Our target is a lipoyl domain-containing protein from Streptomyces: MTDVAVEVLLPKIGLTMQEGTIDEWLVPTGGAVAEGDALLRLATDKVDVDVEAEAAGRLHPVVPTGTTLPAGALIGWLLAEGEQPPDPAGTPMPAGSGS

Our starting binder is an antibody Fv: VH: DVQLQESGPSLVKPSQTLSLTCSVTGDSVSSGFWSWIRKFPGNRLEYMGYVKPGGRSKYNPSLKSRISITRDTSKNQYYLDLNSVTTEDTATYYCANGNLAYWGQGTLVTVSA VL: DIVLTQSPATLSVTPGNSVSLSCRASQSIEYVLHWYQQKSHESPRLLIKYASELESGIPSRFSGSGSGTDFTLSINSVETEDFGMYFCQQDEKSPPTFGGGTKLEIK

The two are predicted to dock like this:
């Protein structure tokens, strides 16, 4: 199958959510997940929510925990084995792929 | 511009509760995470814990039931209470935002009889 | 807890020379390692996030590299304003932990 990096976007929880705060990743960086595995804990003003992975892959976070971002913001990638994350503008990668 | 400022006593007696306030300007304590960190003599830093949106808190297990971090959104402040202090709690205490990008100037608290 | 070991403890340098500071983790933290500067009587200042990502407003003479367990902060052509303490910090594994620091001082 196609080994294409999958975006992890900050999900919109409920009708009126505008932003969320990344509490923790429930998978180690570089760790493999399957679709439906618990991936991250998102904090909202009412409750903490465990968010599931929408695809299989290896986790590559791009935003530190404790960061507050709007719904839809890019927060990470799910990568195939050996795949490098796409080079988003202004975000350097640990493998020296960005600058 | 987010700014954080610690305030509270500089001297606390053993067995008492250390209570500090962080005043925040340029952002609202009602959203995001708000943290406490301390630096011991000898430059060892320890992450203490944080308060989340909605007022839920999470703590470093090393501090267990001694620590409480709370907030008052109407004053745009959040607080540290550390119970049953000993001289080993002497440190400079910092408040910081959730991803530790913005820190206060720190306040030295000495625990001494 | 993940232990971060910084070396050297003190580094004396003449302004204009370049230096490298080491941080080693007790187990792999991938790239989830951040660098802070703290000058006397100041709050810590974030320099580098994710091992190599320069924080906005930080001079380009600062750079970071490494992954896994071995990380380096480099300062190309040290300026007098750069003297102070440098800490690494990880948040791959809870709780977040800090290294013991490297003091950069004038030779």
């Amino acid at each position: 199958m196609t080994d294409v990096a999958v975006e992890v976007l900050l999900p919109k929880i409920g009708l009126t959510m505008q932003e969320g705060t990344i509490d923790e990743w429930l998978v180690p960086t570089g760790g493999a997940v399957a679709e439906g595995d618990a991936l991250l804990r998102l904090a909202t003003d009412k409750v903490d929510v465990d968010v599931e992975a929408e695809a299989a892959g290896r986790l590559h976070p791009v935003v530190p925990t404790g960061t507050t971002l709007p719904a839809g913001a890019l927060i990470g990638w799910l990568l195939a084995e050996g795949e490098q994350p796409p080079d988003p503008a202004g975000t350097p990668m640990p493998a020296g792929s960005g600058s | 511009d987010v700014q954080l400022q610690e305030s509270g006593p500089s001297l606390v007696k053993p067995s008492q509760t250390l209570s500090l306030t962080c005043s925040v300007t340029g952002d609202s304590v009602s959203s995001g995470f708000w943290s406490w960190i301390r630096k011991f003599p000898g430059n060892r830093l320890e992450y203490m814990g944080y308060v989340k949106p909605g007022g839920r808190s999470k703590y470093n297990p090393s501090l267990k039931s001694r620590i409480s971090i709370t907030r008052d959104t109407s004053k745009n402040q959040y607080y540290l209470d550390l119970n049953s202090v000993t001289t080993e709690d002497t440190a400079t205490y910092y408040c910081a935002n959730g991803n530790l990008a913005y820190w206060g100037q720190g306040t030295l608290v000495t625990v001494s009889a | 807890d993940i232990v971060l070991t910084q070396s050297p403890a003190t580094l004396s340098v003449t302004p204009g020379n370049s230096v490298s500071l080491s941080c080693r983790a007790s187990q792999s933290i991938e790239y989830v390692l951040h660098w802070y500067q703290q000058k006397s009587h100041e709050s810590p200042r974030l320099l580098i996030k994710y091992a190599s990502e320069l924080e906005s407003g930080i001079p380009s003479r600062f750079s970071g590299s490494g992954s896994g367990t071995d990380f380096t902060l480099s300062i190309n052509s040290v300026e007098t304003e750069d003297f102070g303490m440098y800490f690494c910090q990880q948040d791959e594994k809870s709780p977040p932990t800090f290294g013991g620091g490297t003091k950069l001082e004038i030779k």

The site is mostly strands, with adjoining loops. The heavy chain faces the target's acidic D23 and D48 and reaches T67, while the light chain covers T29 and the stretch from H60 to T65.

I'll call binder residues heavy or light, numbered sequentially along each chain; the others are the target's. Each round alters the best design so far, our reference. Every structure here is modeled, and every verdict on binding is a prediction drawn from it, not a measurement.

## Round 1: heavy R56H and N99T

Heavy R56 forms a salt bridge with target D48, rests against V47 and hydrogen-bonds to the backbone of T44 and K46. Heavy N99 hydrogen-bonds to T67. Under heavy R56H and N99T, predicted affinity goes down.

The histidine finds no lasting partner, while the threonine lies against target G66 and T67. The pose shifts, separating heavy P53 from D45 and light D91 from T65. Histidine probably lacks arginine's reach and charge, though either substitution could be responsible.

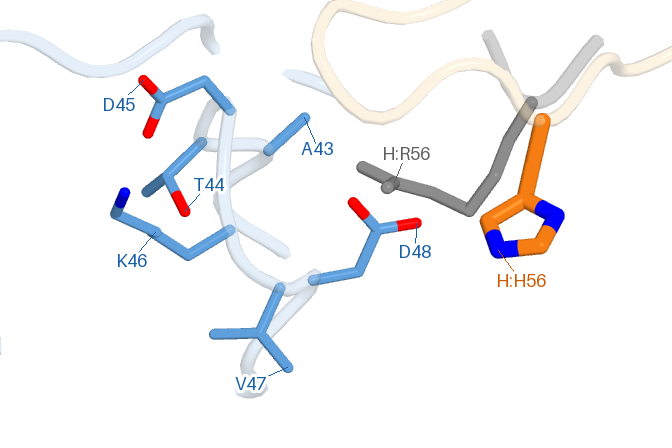
Heavy R56H beside target A43 through D48, with the old side chain gray, the new one orange and target residues blue. In every panel, a dashed line is a polar contact in that particular model; the text counts only contacts that most of the models share.

## Round 2: heavy G98Y and light V32N

Heavy G98 only grazes target T65 and G66, and light V32 sits against T29. The form carrying heavy G98Y and light V32N is predicted to perform far worse than the reference.

No reliable pose emerges. Perhaps there is no room for a ring where glycine was, but we can't separate that from making the valine polar.

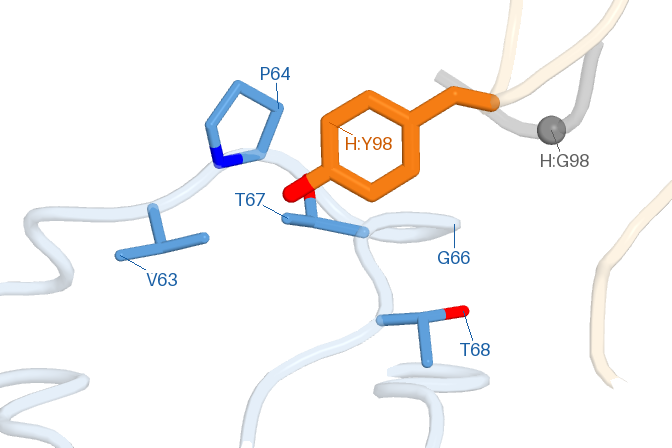
Heavy G98Y, laid onto the earlier pose, near target P64, G66 and T67.

## Round 3: light Y50N and S52R

Light Y50 lies across target V62, V63 and P64, hydrogen-bonding to the V63 backbone. Light S52 just brushes P92 and M93. Built from the reference, the light Y50N and S52R variant is predicted to be much the weaker binder.

Its placement is uncertain. A small polar asparagine would plausibly cover that hydrophobic patch poorly, and the arginine may add trouble of its own.

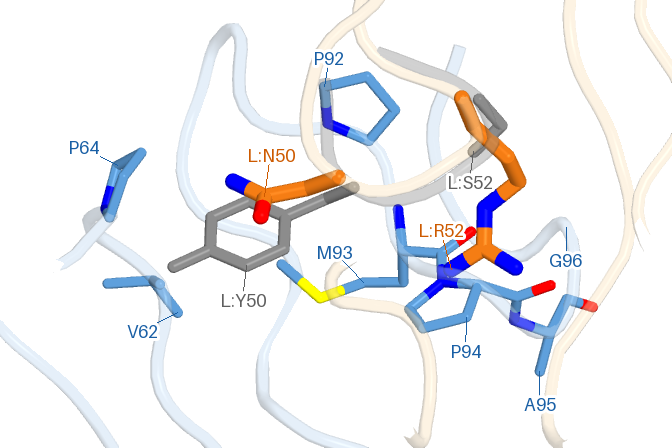
Light Y50N and S52R, laid onto the earlier pose, with target V62, P64, P92 and M93.

## Round 4: heavy N99D

Now a single substitution, heavy N99D, turns the amide that bonds to target T67 into a carboxylate. In simulations of the complex, this variant is predicted to bind far less favorably than the reference.

We have no trustworthy contacts to inspect. Since the shape hardly changes, the likely cause is the new negative charge or the missing hydrogen-bond donor.

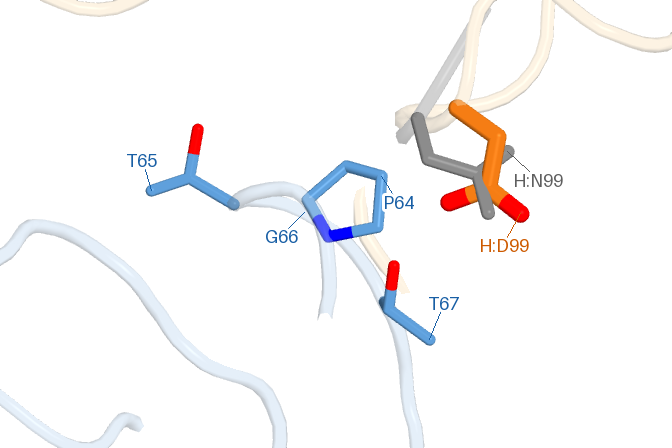
Heavy N99D, laid onto the earlier pose, beside target P64 through T67.

## Round 5: heavy R56I and N99H

We return to the arginine that pairs with target D48 and the asparagine that bonds to T67. Should heavy R56I and N99H be adopted, the target is expected to be held far more weakly.

The complex cannot be modeled with confidence. Isoleucine can't form a salt bridge, and histidine may fit poorly in asparagine's place; both could contribute.

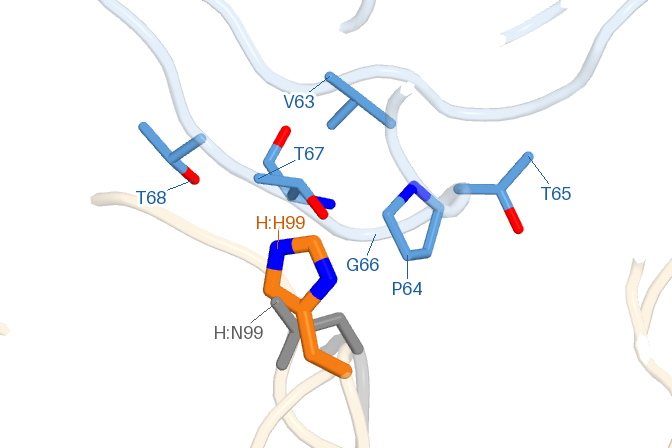
Heavy N99H, laid onto the earlier pose, beside target V63 through T68.

## Round 6: heavy G98N and light Y31R

Heavy G98 skims target T65 and G66. Light Y31 leans on T29 and H60, hydrogen-bonding to H60 and the P61 backbone. With heavy G98N and light Y31R introduced, computed affinity falls sharply.

Again the pose is unresolved. Arginine may be a poor stand-in for that ring and hydroxyl, or heavy position 98 may not tolerate a side chain.

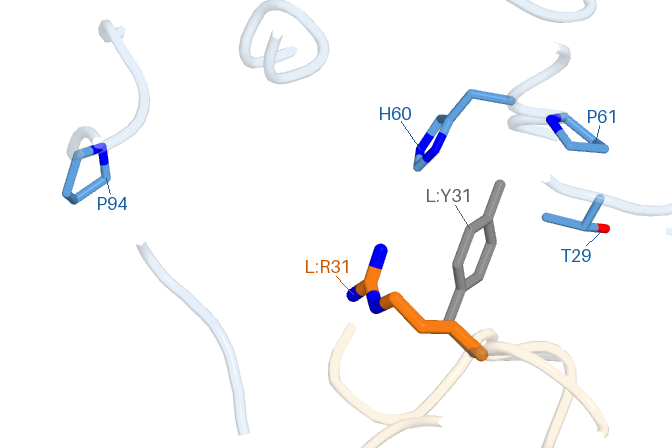
Light Y31R with target T29, H60, P61 and P94.

## Round 7: heavy G32A and F33L

Heavy G32 is scarcely in contact with target T21 and T68, whereas heavy F33 spreads over T21, I22, D23, A43 and G66. Under heavy G32A and F33L, predicted affinity goes up, and this becomes our reference.

The alanine remains peripheral, and the leucine keeps only T21 and G66. Nearby, heavy K52 settles against D23, heavy P53 moves from D45 to A43, and heavy G54 gains a backbone hydrogen bond to T44 as heavy R56 loses its own. That rearrangement might help, but we can't credit either substitution alone.

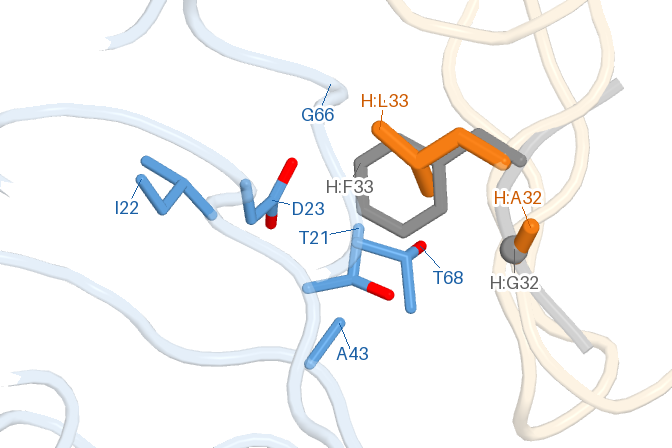
Heavy F33L and G32A with target T21, I22, D23, A43, G66 and T68.

## Round 8: light D91Q

Light D91 hydrogen-bonds to target T65. Against the target, the light D91Q form is predicted to perform far worse than the reference.

There is no dependable structure to tell us why. Glutamine is both longer and uncharged, so crowding and loss of charge are each candidates.

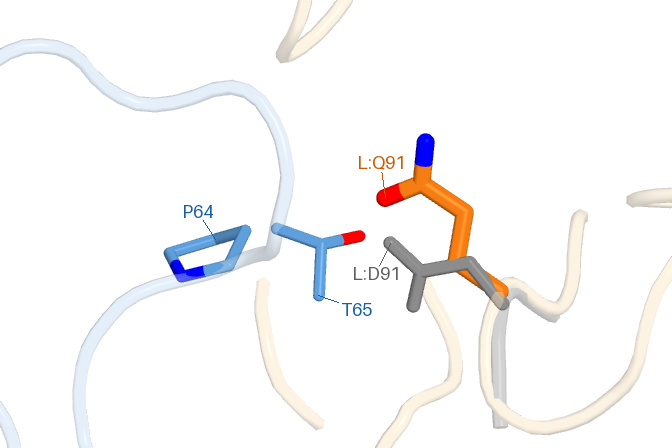
Light D91Q, laid onto the earlier pose, near target P64 and T65.

## Round 9: heavy S31R

Heavy S31 sits at the fringe, just reaching target T21 and T68. The heavy S31R variant, built from the reference, is predicted to be the stronger binder, so we carry it forward.

The arginine brushes those same residues and now E19 too, while heavy R56 lets go of V47. Attraction to the glutamate is a reasonable explanation, although this model shows no steady salt bridge.

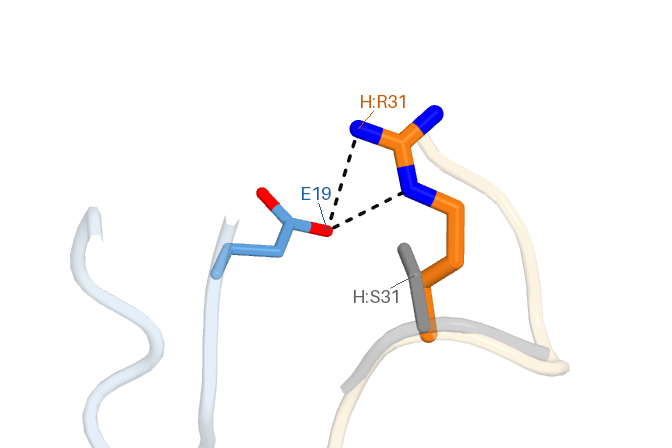
Heavy S31R near target E19.

## Round 10: heavy R31E

Heavy R31E reverses the charge of that arginine near target E19. In complex with the target, this variant is computed to bind less favorably than the reference.

The new glutamate puts its negative charge close to E19. Taken with the serine and arginine results, this suggests that charge matters even at the rim.

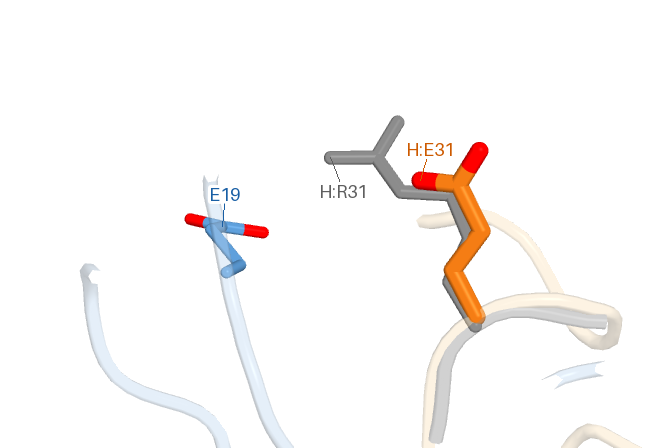
Heavy R31E near target E19.

## Round 11: heavy P53T and light S52P

Heavy P53 nestles against target A43 and T44; light S52 has no persistent partner. Should heavy P53T and light S52P be adopted, we expect the target to be held much more weakly.

No convincing arrangement appears. Proline restricts the backbone, so removing one and adding another could reshape either loop.

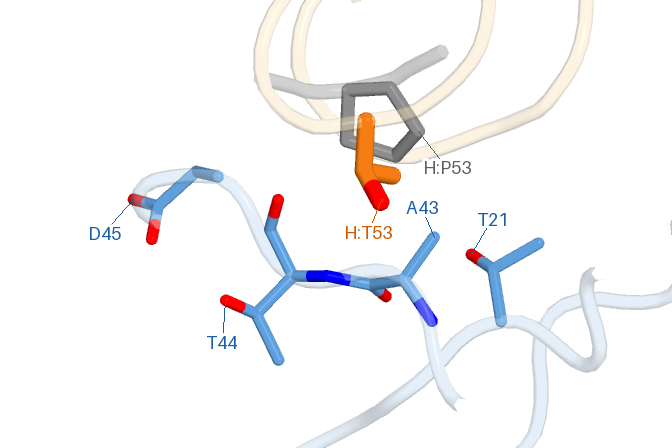
Heavy P53T, laid onto the earlier pose, with target T21, A43, T44 and D45.

## Round 12: light Y50F and D91G

Recall that light Y50 covers target V62 through P64 and bonds to the V63 backbone, while light D91 bonds to T65. With light Y50F and D91G introduced, modeled affinity rises, and both join the reference.

Phenylalanine keeps the hydrophobic contact, glycine hardly reaches T65, and both hydrogen bonds are gone. The contacts alone don't explain the gain. Perhaps burying those polar groups costs more than their bonds repay. Glycine is also uncharged, which hints that glutamine's problem at light position 91 is size.

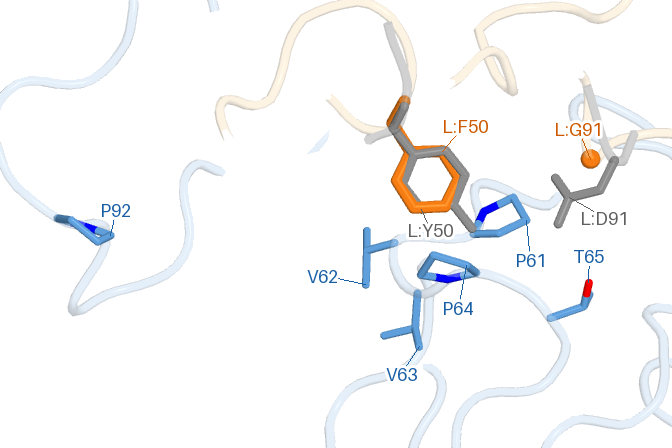
Light Y50F and D91G with target P61 through T65 and P92.

## Round 13: heavy R31S and light F50Y

In the current reference, heavy R31 forms a salt bridge with target E19, and its backbone bonds to T68. Light F50 covers V62 through P64. Under the reversions heavy R31S and light F50Y, predicted affinity goes down steeply.

Serine keeps the backbone bond but loses the salt bridge, and tyrosine regains its bond to V63. The lost charge pair is a likely contributor, and restoring the hydroxyl evidently doesn't compensate.

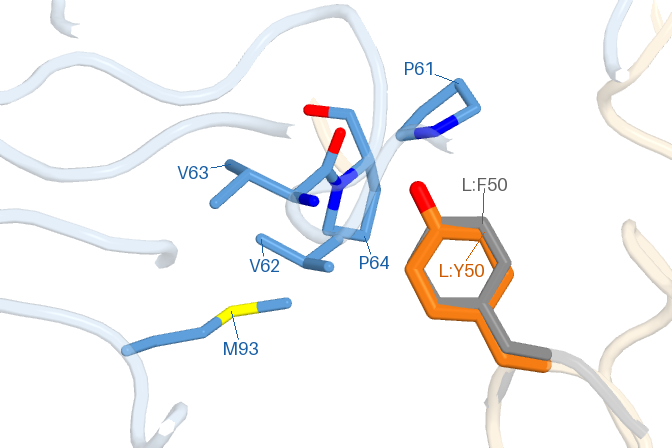
Light F50Y with target P61 through P64 and M93.

## Round 14: heavy L33F

Heavy L33 rests on target T21 and G66. The heavy L33F form is predicted to perform about on a par with the reference, so leucine stays.

The ring adds contact with D23 and A43, and heavy N99 meets G66, but the contacts that heavy K52, P53 and G54 gained in round 7 disappear. It looks like an even trade. Heavy A32 may therefore have mattered in that round, though the background has since changed.

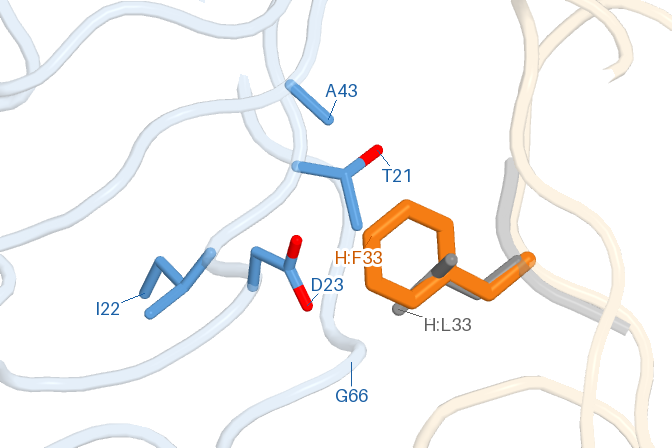
Heavy L33F with target T21, I22, D23, A43 and G66.

## Round 15: heavy N99D

Heavy N99 now both touches target T67 and hydrogen-bonds to it. Built from this reference, the heavy N99D variant is computed to be by far the weaker binder.

The pose shifts, putting the aspartate against target G14 and L15, with a hydrogen bond to the L15 backbone. Together with round 4, this suggests that a carboxylate is unwelcome beside T67.

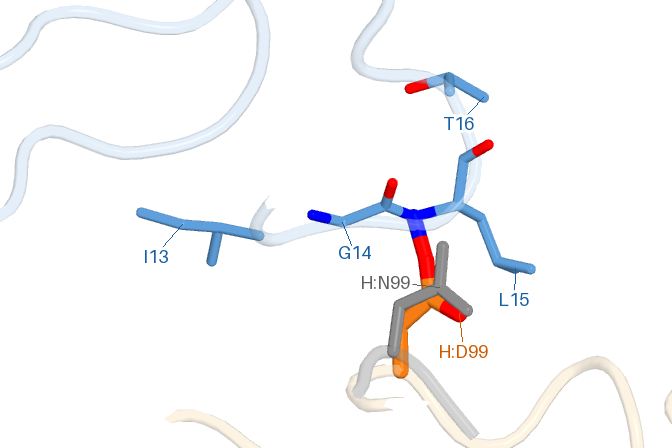
Heavy N99D near target I13 through T16, with the old binder laid onto the new pose.

## Round 16: heavy P53S and light E30L

Heavy P53 contacts target A43, and light E30 lies against T29. In simulations, the variant with heavy P53S and light E30L is predicted to bind less favorably than the reference.

Leucine still meets T29, and serine bonds to the T44 backbone. However, heavy G54 loses its bond to T44, heavy R31 its bond to T68, and heavy K52 its close fit against D23. Proline may hold this loop in a useful shape, though the light substitution could share the blame.

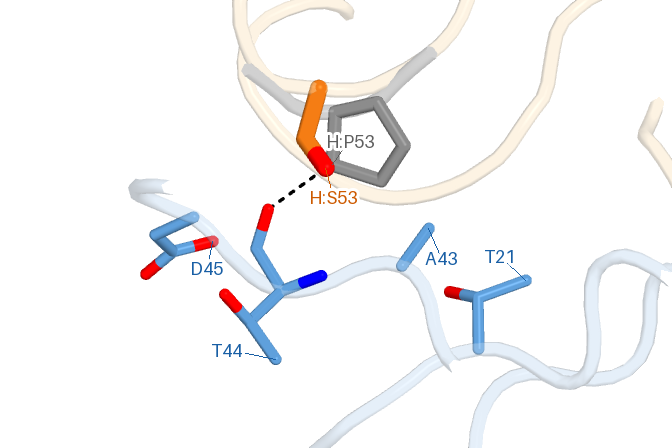
Heavy P53S with target T21, A43, T44 and D45.

## What the target wants

The best design comes from round 12. It carries heavy S31R, G32A and F33L with light Y50F and D91G, has a confidently modeled interface, and is predicted to bind far better than the start.

Here is its sequence: VH: DVQLQESGPSLVKPSQTLSLTCSVTGDSVSRALWSWIRKFPGNRLEYMGYVKPGGRSKYNPSLKSRISITRDTSKNQYYLDLNSVTTEDTATYYCANGNLAYWGQGTLVTVSA VL: DIVLTQSPATLSVTPGNSVSLSCRASQSIEYVLHWYQQKSHESPRLLIKFASELESGIPSRFSGSGSGTDFTLSINSVETEDFGMYFCQQGEKSPPTFGGGTKLEIK

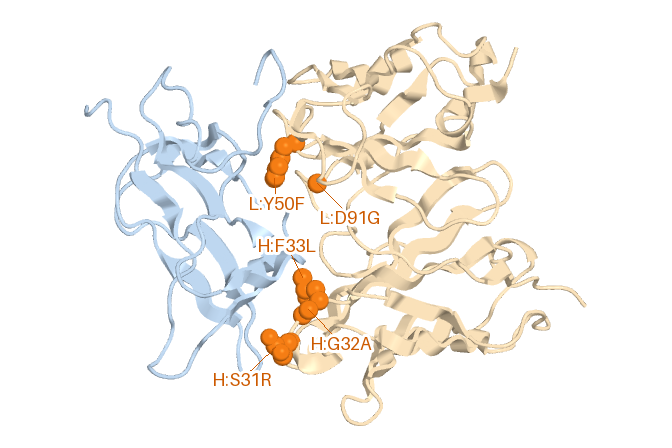
The whole final complex, with the target pale blue, the binder pale orange and side chains that differ from the start as orange spheres.

On the heavy chain, the predictions favor positive charges facing the target's acids: heavy R31 at E19, heavy K52 at D23 and D48, and heavy R56 at D48. They favor a neutral amide, heavy N99, at T67, and accept either leucine or phenylalanine at heavy position 33, next to heavy A32. Heavy Y50 bonds to D23, while heavy P53 and G54 fit against A43 and T44. Heavy Y50, K52 and G54 are never varied, so their roles rest on the structures alone.

On the light chain, the predictions favor aromatic rings: light Y31 at H60 and light F50 over V62 through P64, the latter paired with glycine at light position 91. Light E30, V32 and E92 gather around T29.

The predictions argue against acids at heavy positions 31 and 99, and against glutamine at light position 91. More tentatively, because these substitutions come in pairs, they disfavor enlarging heavy G98, replacing heavy P53 or R56, and trading either of those light-chain rings for a nonaromatic polar side chain.